Substitutions in a minibinder against a carboxypeptidase regulatory-like domain

The surface that this binder covers is made mostly of loops, including stretches near both ends of the target chain, with a little exposed strand alongside. The target is a carboxypeptidase regulatory-like domain-containing protein from an Acidobacteriota bacterium, and the 84-residue binder faces it with four strands and a helix. All structures and outcomes here are computed predictions, not measurements.

The target sequence, possibly one domain of the protein: MCTLVAVDALVVTVTDAATGQRLCDAKVLAVEGAFSAELRASGAALECVYSGPTERAGLYEVRASRAGYEPGAIGGIRVTADECHVIPVRVTVPLGKSGS

The starting binder: DKNKEEYKVEFIEELNNEYKDRAIITLRKENGKYYRQVVRYRRRKDGKGDWEEIEKYTEPLSKSEFEKQKKLLKKRAKEFIKLI

Modelled complex:
């Protein structure tokens, strides 16, 4: 039996590469070929997590950017689904500060 | 109308104490082409805001992927009847 919860394909955390501190004001994209979607924070900024796209399996590259940091990306992220829902993949994208 | 086939499933997700989401997945066949559309809305739980569109995309599907997704949505639509 399938649940009625919409499951996000990717759950992304963006960090400062030097400190490990989470960055809650980044722009995060999930890309697969011509498909592109901006991932948005889940609810209030308390969790500092970017998720989506909704119920979409695929082979993704995740891109993150934030002022003061060099952009970062992680590719080769395969999200699969069972008969009911996608199986979420958790991803961390570390960003280096510009000029470091 | 007769050349169009469409299936929809609505999901409800409560993210936390401040927001809830509704996600609508649509499978559409038009003029021999196949598509999947997702629209997701978010609203404050306290009722002080309107539903905001926070995700919207349409992407082409192959026929085989459309038929696979259609079977999934038909299964979910039966479960979804209780929420409408």
């Amino acid at each position: 039996m399938c649940t009625l919860v919409a499951v996000d394909a990717l759950v992304v955390t963006v960090t400062d590469a030097a400190t490990g501190q989470r960055l809650c004001d980044a722009k995060v994209l999930a890309v697969e070929g011509a498909f592109s979607a901006e991932l948005r924070a889940s609810g209030a900024a308390l969790e500092c997590v970017y998720s989506g796209p909704t119920e979409r399996a695929g082979l993704y590259e995740v891109r993150a950017s934030r002022a003061g940091y060099e952009p970062g990306a992680i590719g080769g992220i395969r999200v699969t689904a069972d008969e009911c829902h996608v199986i979420p993949v958790r991803v961390t994208v570390p960003l280096g500060k510009s000029g470091s | 109308d007769k050349n169009k086939e469409e299936y929809k499933v609505e999901f409800i997700e409560e993210l936390n104490n401040e927001y809830k989401d509704r996600a609508i997945i649509t499978l559409r066949k038009e003029n021999g082409k196949y598509y999947r559309q997702v629209v997701r809305y978010r609203r404050r739980k306290d009722g002080k805001g309107d539903w905001e569109e926070i995700e919207k995309y349409t992407e082409p599907l192959s026929k085989s992927e459309f038929e696979k997704q259609k079977k999934l949505l038909k299964k979910r639509a039966k479960e979804f009847i209780k929420l409408i």

Each design is made from, and compared with, the reference, meaning the best design so far. Target residues are always identified as such, and all others belong to the binder.

Which way does binding move with Tyr19→Leu and Ile54→Val, where the tyrosine rests on target Gly43 and the isoleucine on target Arg40? Predicted binding shows no clear change. Leu19 loses steady contact and Val54 only grazes the arginine, which suggests that neither original contact is essential.

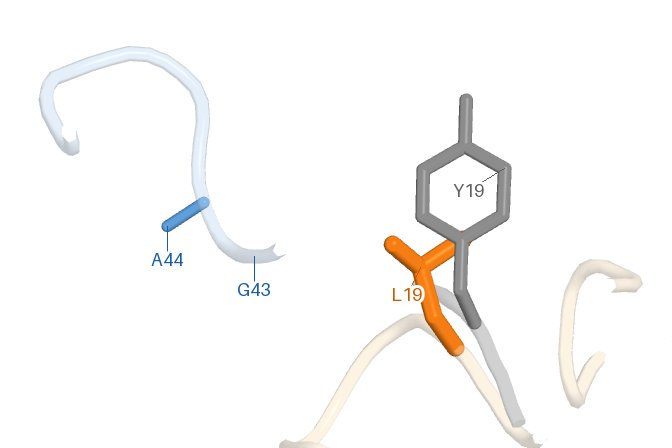
Tyr19→Leu near target Gly43 and Ala44, with the old side chain gray, the new one orange and target residues blue. In every panel, a dashed line is a polar contact in that particular model; the text follows the consensus of the predictions, so the two can differ.

Arg40 forms a salt bridge with target Asp8 and a hydrogen bond with target Thr54, while Glu79 lies against target Cys2. Do Arg40→Tyr and Glu79→Phe improve binding? No, it is predicted to be worse. Tyr40 leans on target Arg40 without either polar link, Phe79 finds no steady partner, and binder Glu55 loses its hydrogen bonds to target Thr54. The disrupted polar network is a plausible cause.

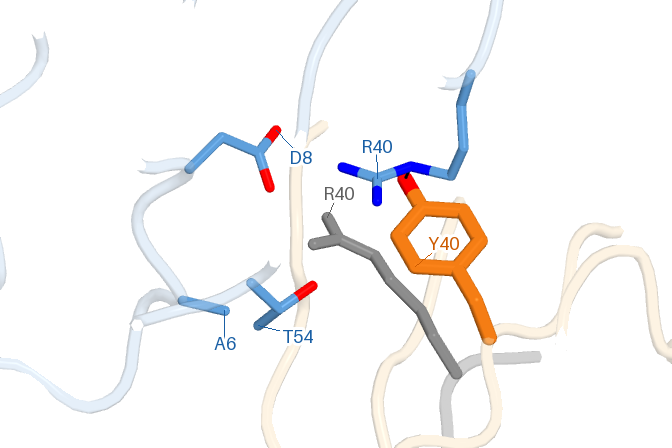
Arg40→Tyr with target Ala6, Asp8, Arg40 and Thr54.

What is expected of Phe11→Arg and Leu83→Glu, given that the first-strand phenylalanine covers target Leu4, Val5 and Ala6 and the leucine has no lasting contact? Binding is likely comparable to the reference. Arg11 leaves the hydrophobic patch, while Glu83 reaches target Met1 and Arg76 meets target Cys2, perhaps compensating.

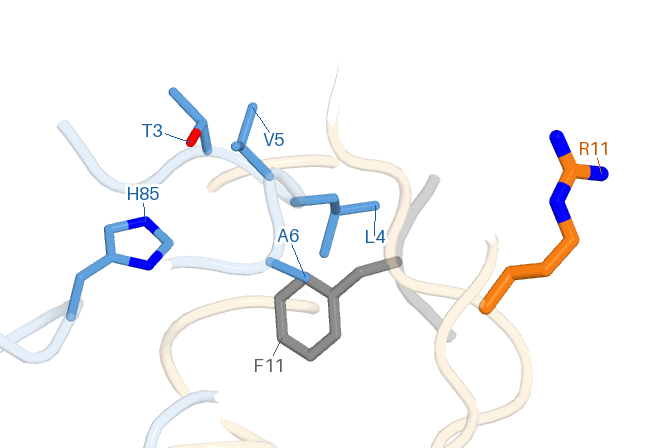
Phe11→Arg beside target Leu4, Val5 and Ala6.

On the third strand, Arg36 hydrogen-bonds to the backbone of target Thr54 and Glu55, and on the helix Glu79 touches target Cys2. How does binding shift with Arg36→His and Glu79→Phe? The prediction hardly moves. Neither new residue holds a contact, so both old interactions seem dispensable. This also points to Arg40→Tyr as the likelier cause of the earlier loss.

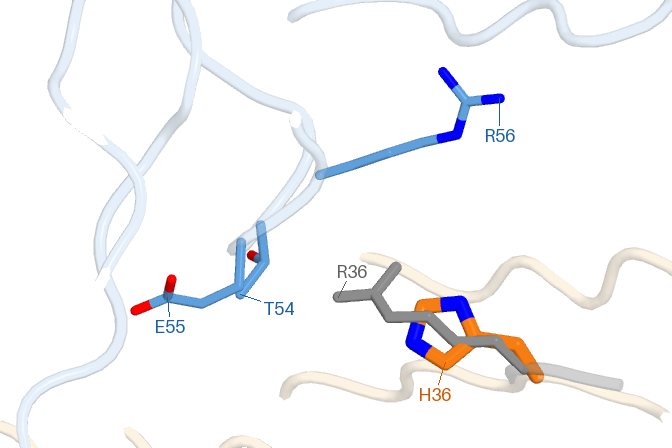
Arg36→His with target Thr54, Glu55 and Arg56.

Do Phe11→Leu and Asn16→Met help, replacing the ring on target Leu4, Val5 and Ala6 and a loop residue that skims target Ser42 through Ala44? No, modelled binding stays about the same. Leu11 touches target Leu4, Ala6 and Glu55, and Met16 reaches target Glu47. A smaller hydrophobic side chain appears adequate at position 11.

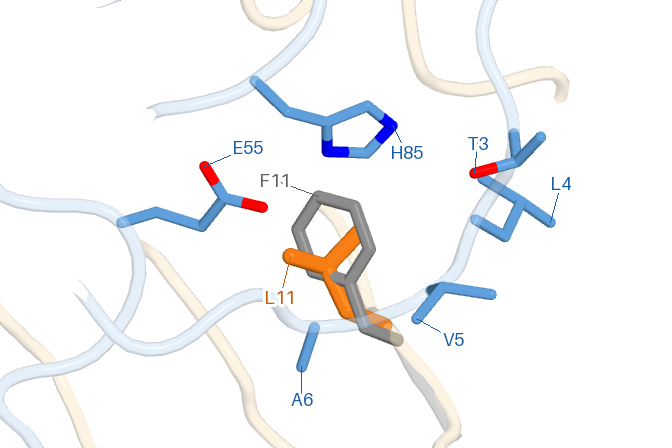
Phe11→Leu among target Leu4, Val5, Ala6 and Glu55.

How should Tyr19→Arg and Glu79→Asp fare, when the original residues touch target Gly43 and Cys2, respectively? Expected binding is similar to the reference. Arg19 only brushes target Gly43 and Asp79 only brushes target Met1, again suggesting that these positions contribute little.

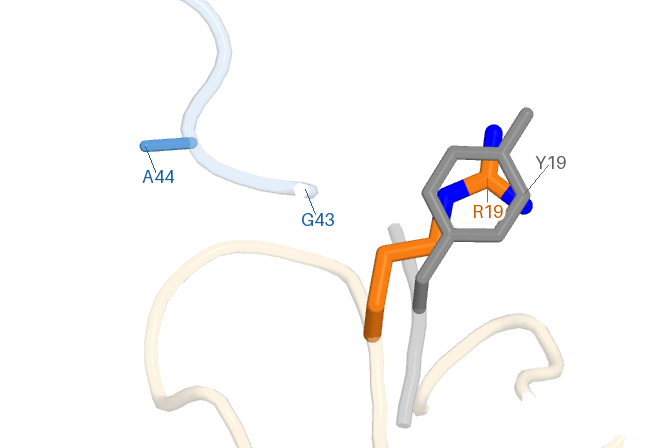
Tyr19→Arg near target Gly43 and Ala44.

In which direction do Phe11→Tyr and Glu53→Asp take binding, with the old ring over target Leu4, Val5 and Ala6 and the glutamate lacking a steady partner? In neither, by prediction. Tyr11 keeps the patch and adds target His85, while Asp53 stays unengaged. The extra contact brings no evident benefit.

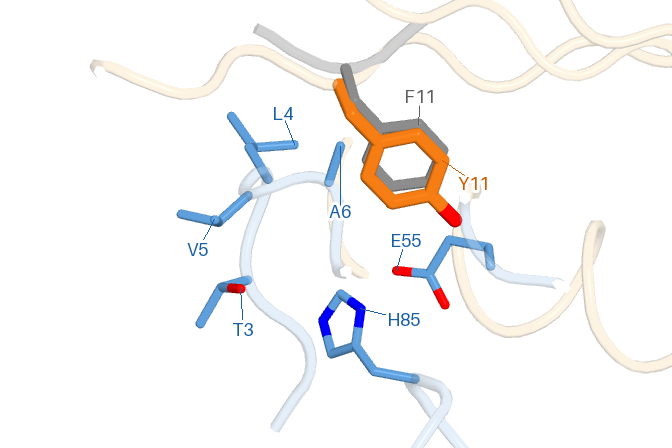
Phe11→Tyr with target Leu4, Val5, Ala6 and His85.

Phe11 covers that same patch, and Glu59 on the fourth strand lies along target Arg56 in a salt bridge. Do Phe11→Ile and Glu59→Tyr strengthen binding? No, the computed outcome is far worse. The binder cannot be placed reliably on the target, so no contacts explain the result. Since position 11 has tolerated varied residues, suspicion falls on the lost salt bridge, although the branched isoleucine could also be responsible.

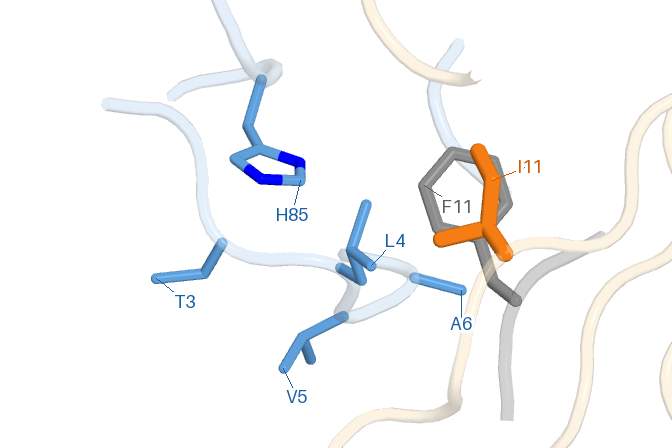
Phe11→Ile with target Leu4, Val5 and Ala6.

Glu13 touches target Val5 near the like-charged target Asp8, and Lys75 forms a salt bridge with target Glu83. What is the outlook for Glu13→Leu with Lys75→Phe? Binding is predicted to be impaired. Leu13 settles on target Ala6 and Phe75 on target Cys2, and this nonpolar packing may not repay the missing charge pair.

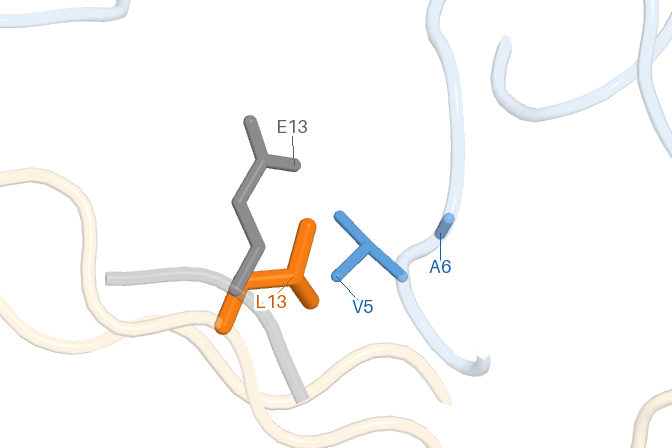
Glu13→Leu beside target Val5 and Ala6.

Arg40 links target Asp8 and Thr54. Arg76 pairs with target Glu55, lies against target Cys84 and His85, and hydrogen-bonds to that cysteine's backbone. Which way do Arg40→His and Arg76→His move binding? It deteriorates in the prediction. His40 hydrogen-bonds to target Arg40 and Thr54, and His76 engages target Cys2, Thr3, Leu4 and Cys84. Shorter and mostly uncharged, histidine preserves neither salt bridge, which may explain the decline, though the substitutions cannot be separated.

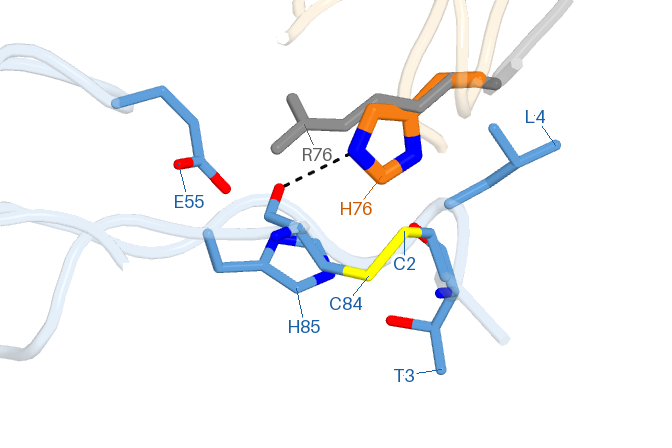
Arg76→His among target Cys2, Thr3, Leu4, Glu55, Cys84 and His85.

Does Arg76→Trp alone improve binding, replacing the helix arginine that spans target Glu55, Cys84 and His85? Yes, predicted binding rises greatly, and this design becomes the reference. Trp76 gives up the salt bridge but lies against target Glu55 and His85 and keeps the hydrogen bond to the target Cys84 backbone. The indole probably suits this site by combining a broad, rigid packing face with a hydrogen-bond donor. Positive charge is evidently unnecessary here.

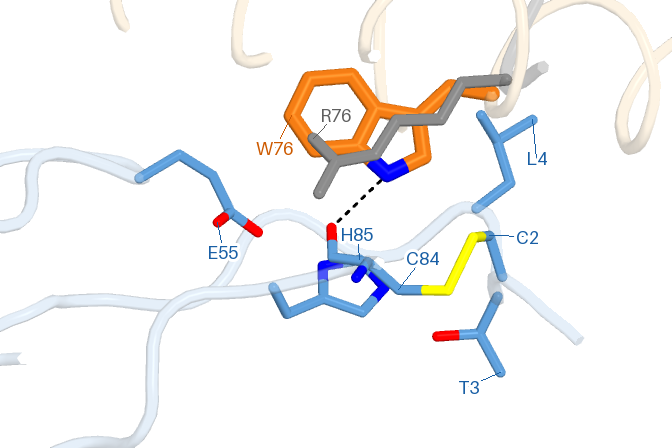
Arg76→Trp with target Glu55, Cys84 and His85.

What should follow from Tyr57→His, where the fourth-strand tyrosine now rests on target Phe35 and Pro53? Predicted binding is comparable to the new reference. His57 keeps the phenylalanine contact and loses the proline, so a smaller ring seems sufficient to hold the present level.

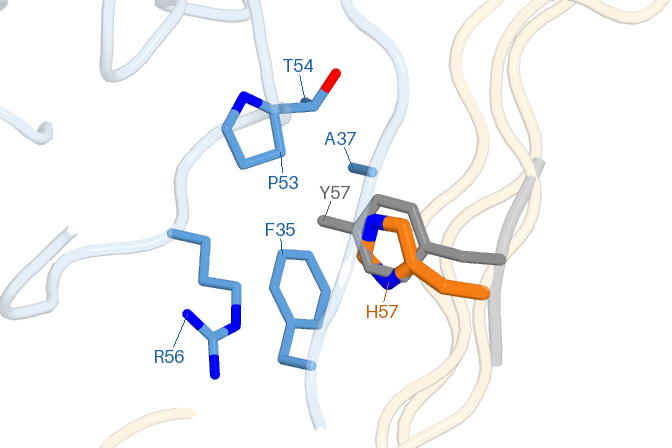
Tyr57→His near target Phe35, Pro53 and Arg56.

Does binding move up or down with Ala23→Ile, at a second-strand position that only just reaches target Ala6? The model shows no real movement. Even the larger isoleucine merely grazes target Ala6 and Thr54, probably burying too little surface to matter.

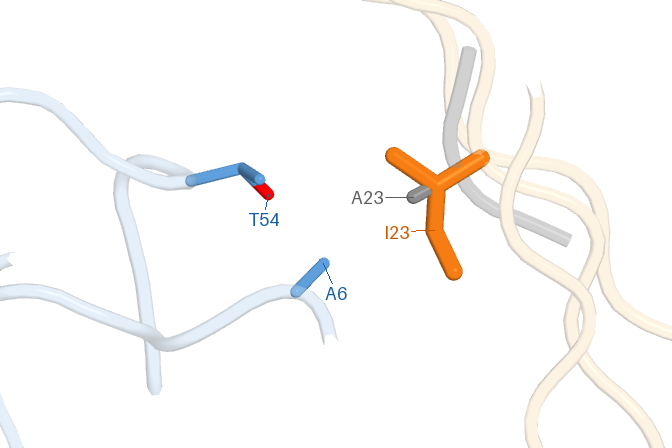
Ala23→Ile with target Ala6 and Thr54.

Is Arg36→Glu an improvement on the arginine that bonds to the backbone of target Thr54 and Glu55? No, predicted binding weakens. Glu36 has no stable contact. Histidine lost the same bonds without an apparent penalty, so the likelier problem is negative charge near target Glu55 and the backbone carbonyls.

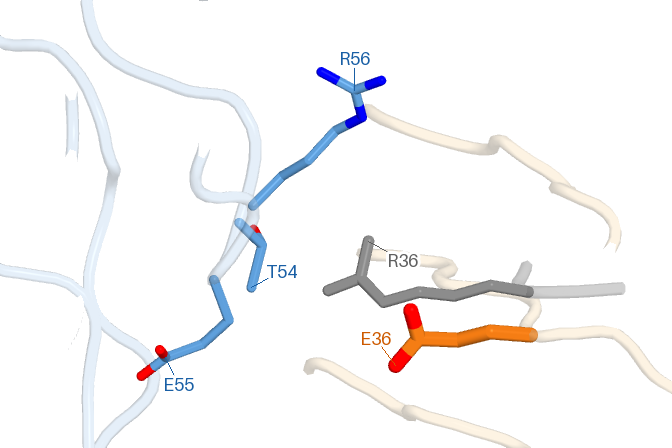
Arg36→Glu beside target Thr54, Glu55 and Arg56.

Ile25 sits against target Glu55, while the binder's own Glu55 hydrogen-bonds to the side chain and backbone of target Thr54. How does a design with Ile25→Val and Glu55→Gly compare? Binding is expected to be severely impaired. Val25 only skims target Thr54, and Gly55 offers no contact. Glycine removes a polar anchor and may loosen the fourth strand, though reduced packing at position 25 could share the blame.

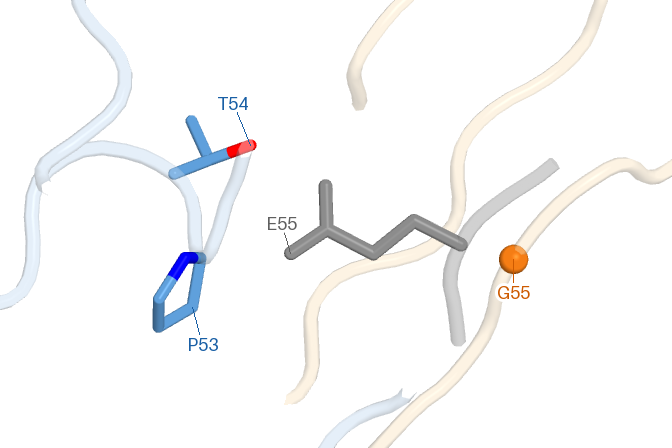
Glu55→Gly with target Pro53 and Thr54.

What direction does binding take with Glu13→Leu alone, now that the glutamate touches target Val5 and Ala6? No shift is predicted. Leu13 retains only the alanine contact. This implicates Lys75→Phe in the earlier paired loss, although the reference has changed since.

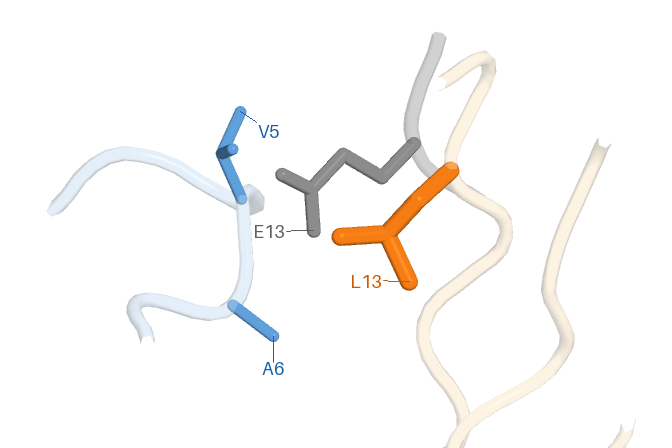
Glu13→Leu near target Val5 and Ala6.

Do Ile12→Arg and Tyr57→Trp make a better binder, when the isoleucine has no steady contact and the tyrosine covers target Phe35 and Pro53? Yes, predicted binding goes up, and both substitutions enter the reference. Trp57 spans target Phe35, Pro53 and Arg56, Arg12 remains unengaged, and Arg36 loses its backbone bonds. A wider ring meeting aromatic, proline and arginine side chains is a plausible explanation, but neither substitution is tested alone.

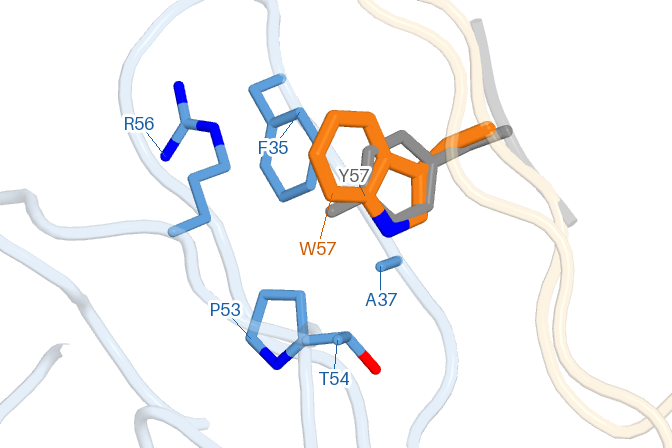
Tyr57→Trp among target Phe35, Pro53 and Arg56.

Glu13 now touches target Val5 and Ala6 and hydrogen-bonds to the latter's backbone, while Glu53 brushes target Arg40. What is expected from Glu13→Val and Glu53→Asn? Computed binding falls below the reference. Both new residues make only marginal contact. The Arg12 backbone gains hydrogen bonds to target Leu4 and Ala6, but Glu79 and Leu83 leave target Leu4, and Tyr19 leaves target Gly43. These losses, together with the glutamate's bond, may outweigh the gains.

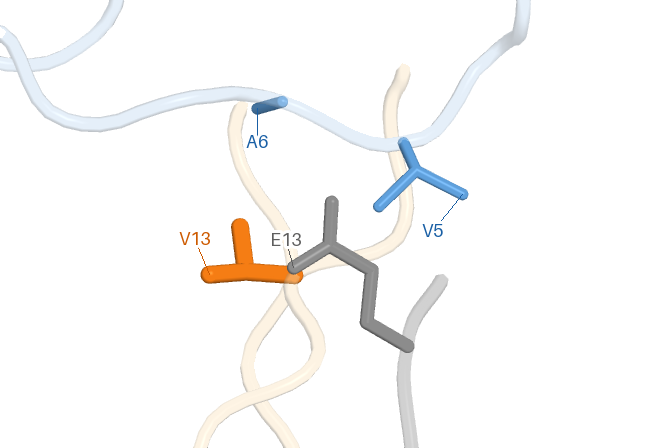
Glu13→Val beside target Val5 and Ala6.

How does binding respond to Phe11→Leu and Glu14→Pro, with the ring on target Leu4, Val5 and Ala6 and the loop glutamate making no lasting contact? Predicted binding improves, and both substitutions are kept. Leu11 touches target Leu4 and Ala6, Pro14 covers target Val5, and Glu13 disengages. The Arg12 backbone pairs with that of target Leu4 and Ala6. Proline may stiffen the loop favorably, but it is not tested alone, and the same pairing in the preceding design shows that those bonds are not enough.

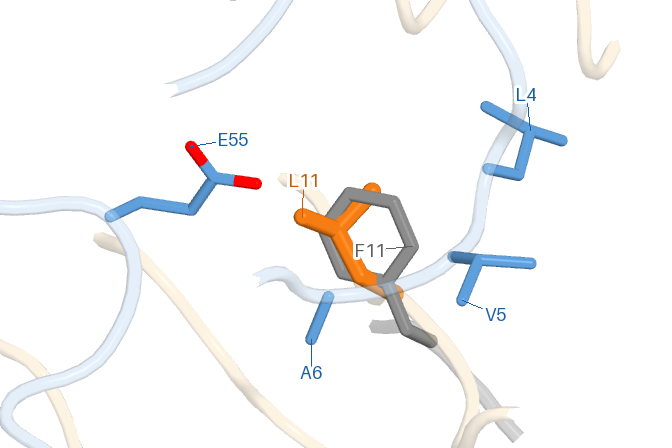
Phe11→Leu with target Leu4, Val5, Ala6 and Glu55.

The best design overall carries Phe11→Leu, Ile12→Arg, Glu14→Pro, Tyr57→Trp and Arg76→Trp. It is predicted to bind far better than the start, with a confidently modelled interface.

Its sequence: DKNKEEYKVELREPLNNEYKDRAIITLRKENGKYYRQVVRYRRRKDGKGDWEEIEKWTEPLSKSEFEKQKKLLKKWAKEFIKLI

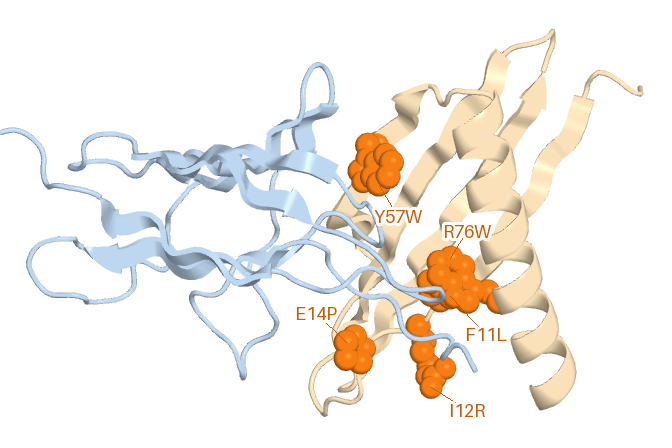
The final complex, with the target pale blue, the binder pale orange and side chains that differ from the start as orange spheres.

What does this target want from a binder? The predictions most clearly favor tryptophan at position 76, lying against target Glu55 and His85 and bonding to the target Cys84 backbone. With less certainty, because they arrive in pairs, they favor Trp57 over target Phe35, Pro53 and Arg56 together with Arg12, and the nonpolar Leu11 and Pro14 along target Leu4 through Ala6.

Paired substitutions also suggest keeping Arg40 and Glu55 as polar anchors around target Thr54, Ile25 for packing, Glu59 opposite target Arg56, and Lys75 near target Glu83. Positions 19, 23 and 79 appear more forgiving. The predictions disfavor an acid at position 36, the combination of Val13 and Asn53, and designs that trade the charged anchors for aromatic rings or glycine.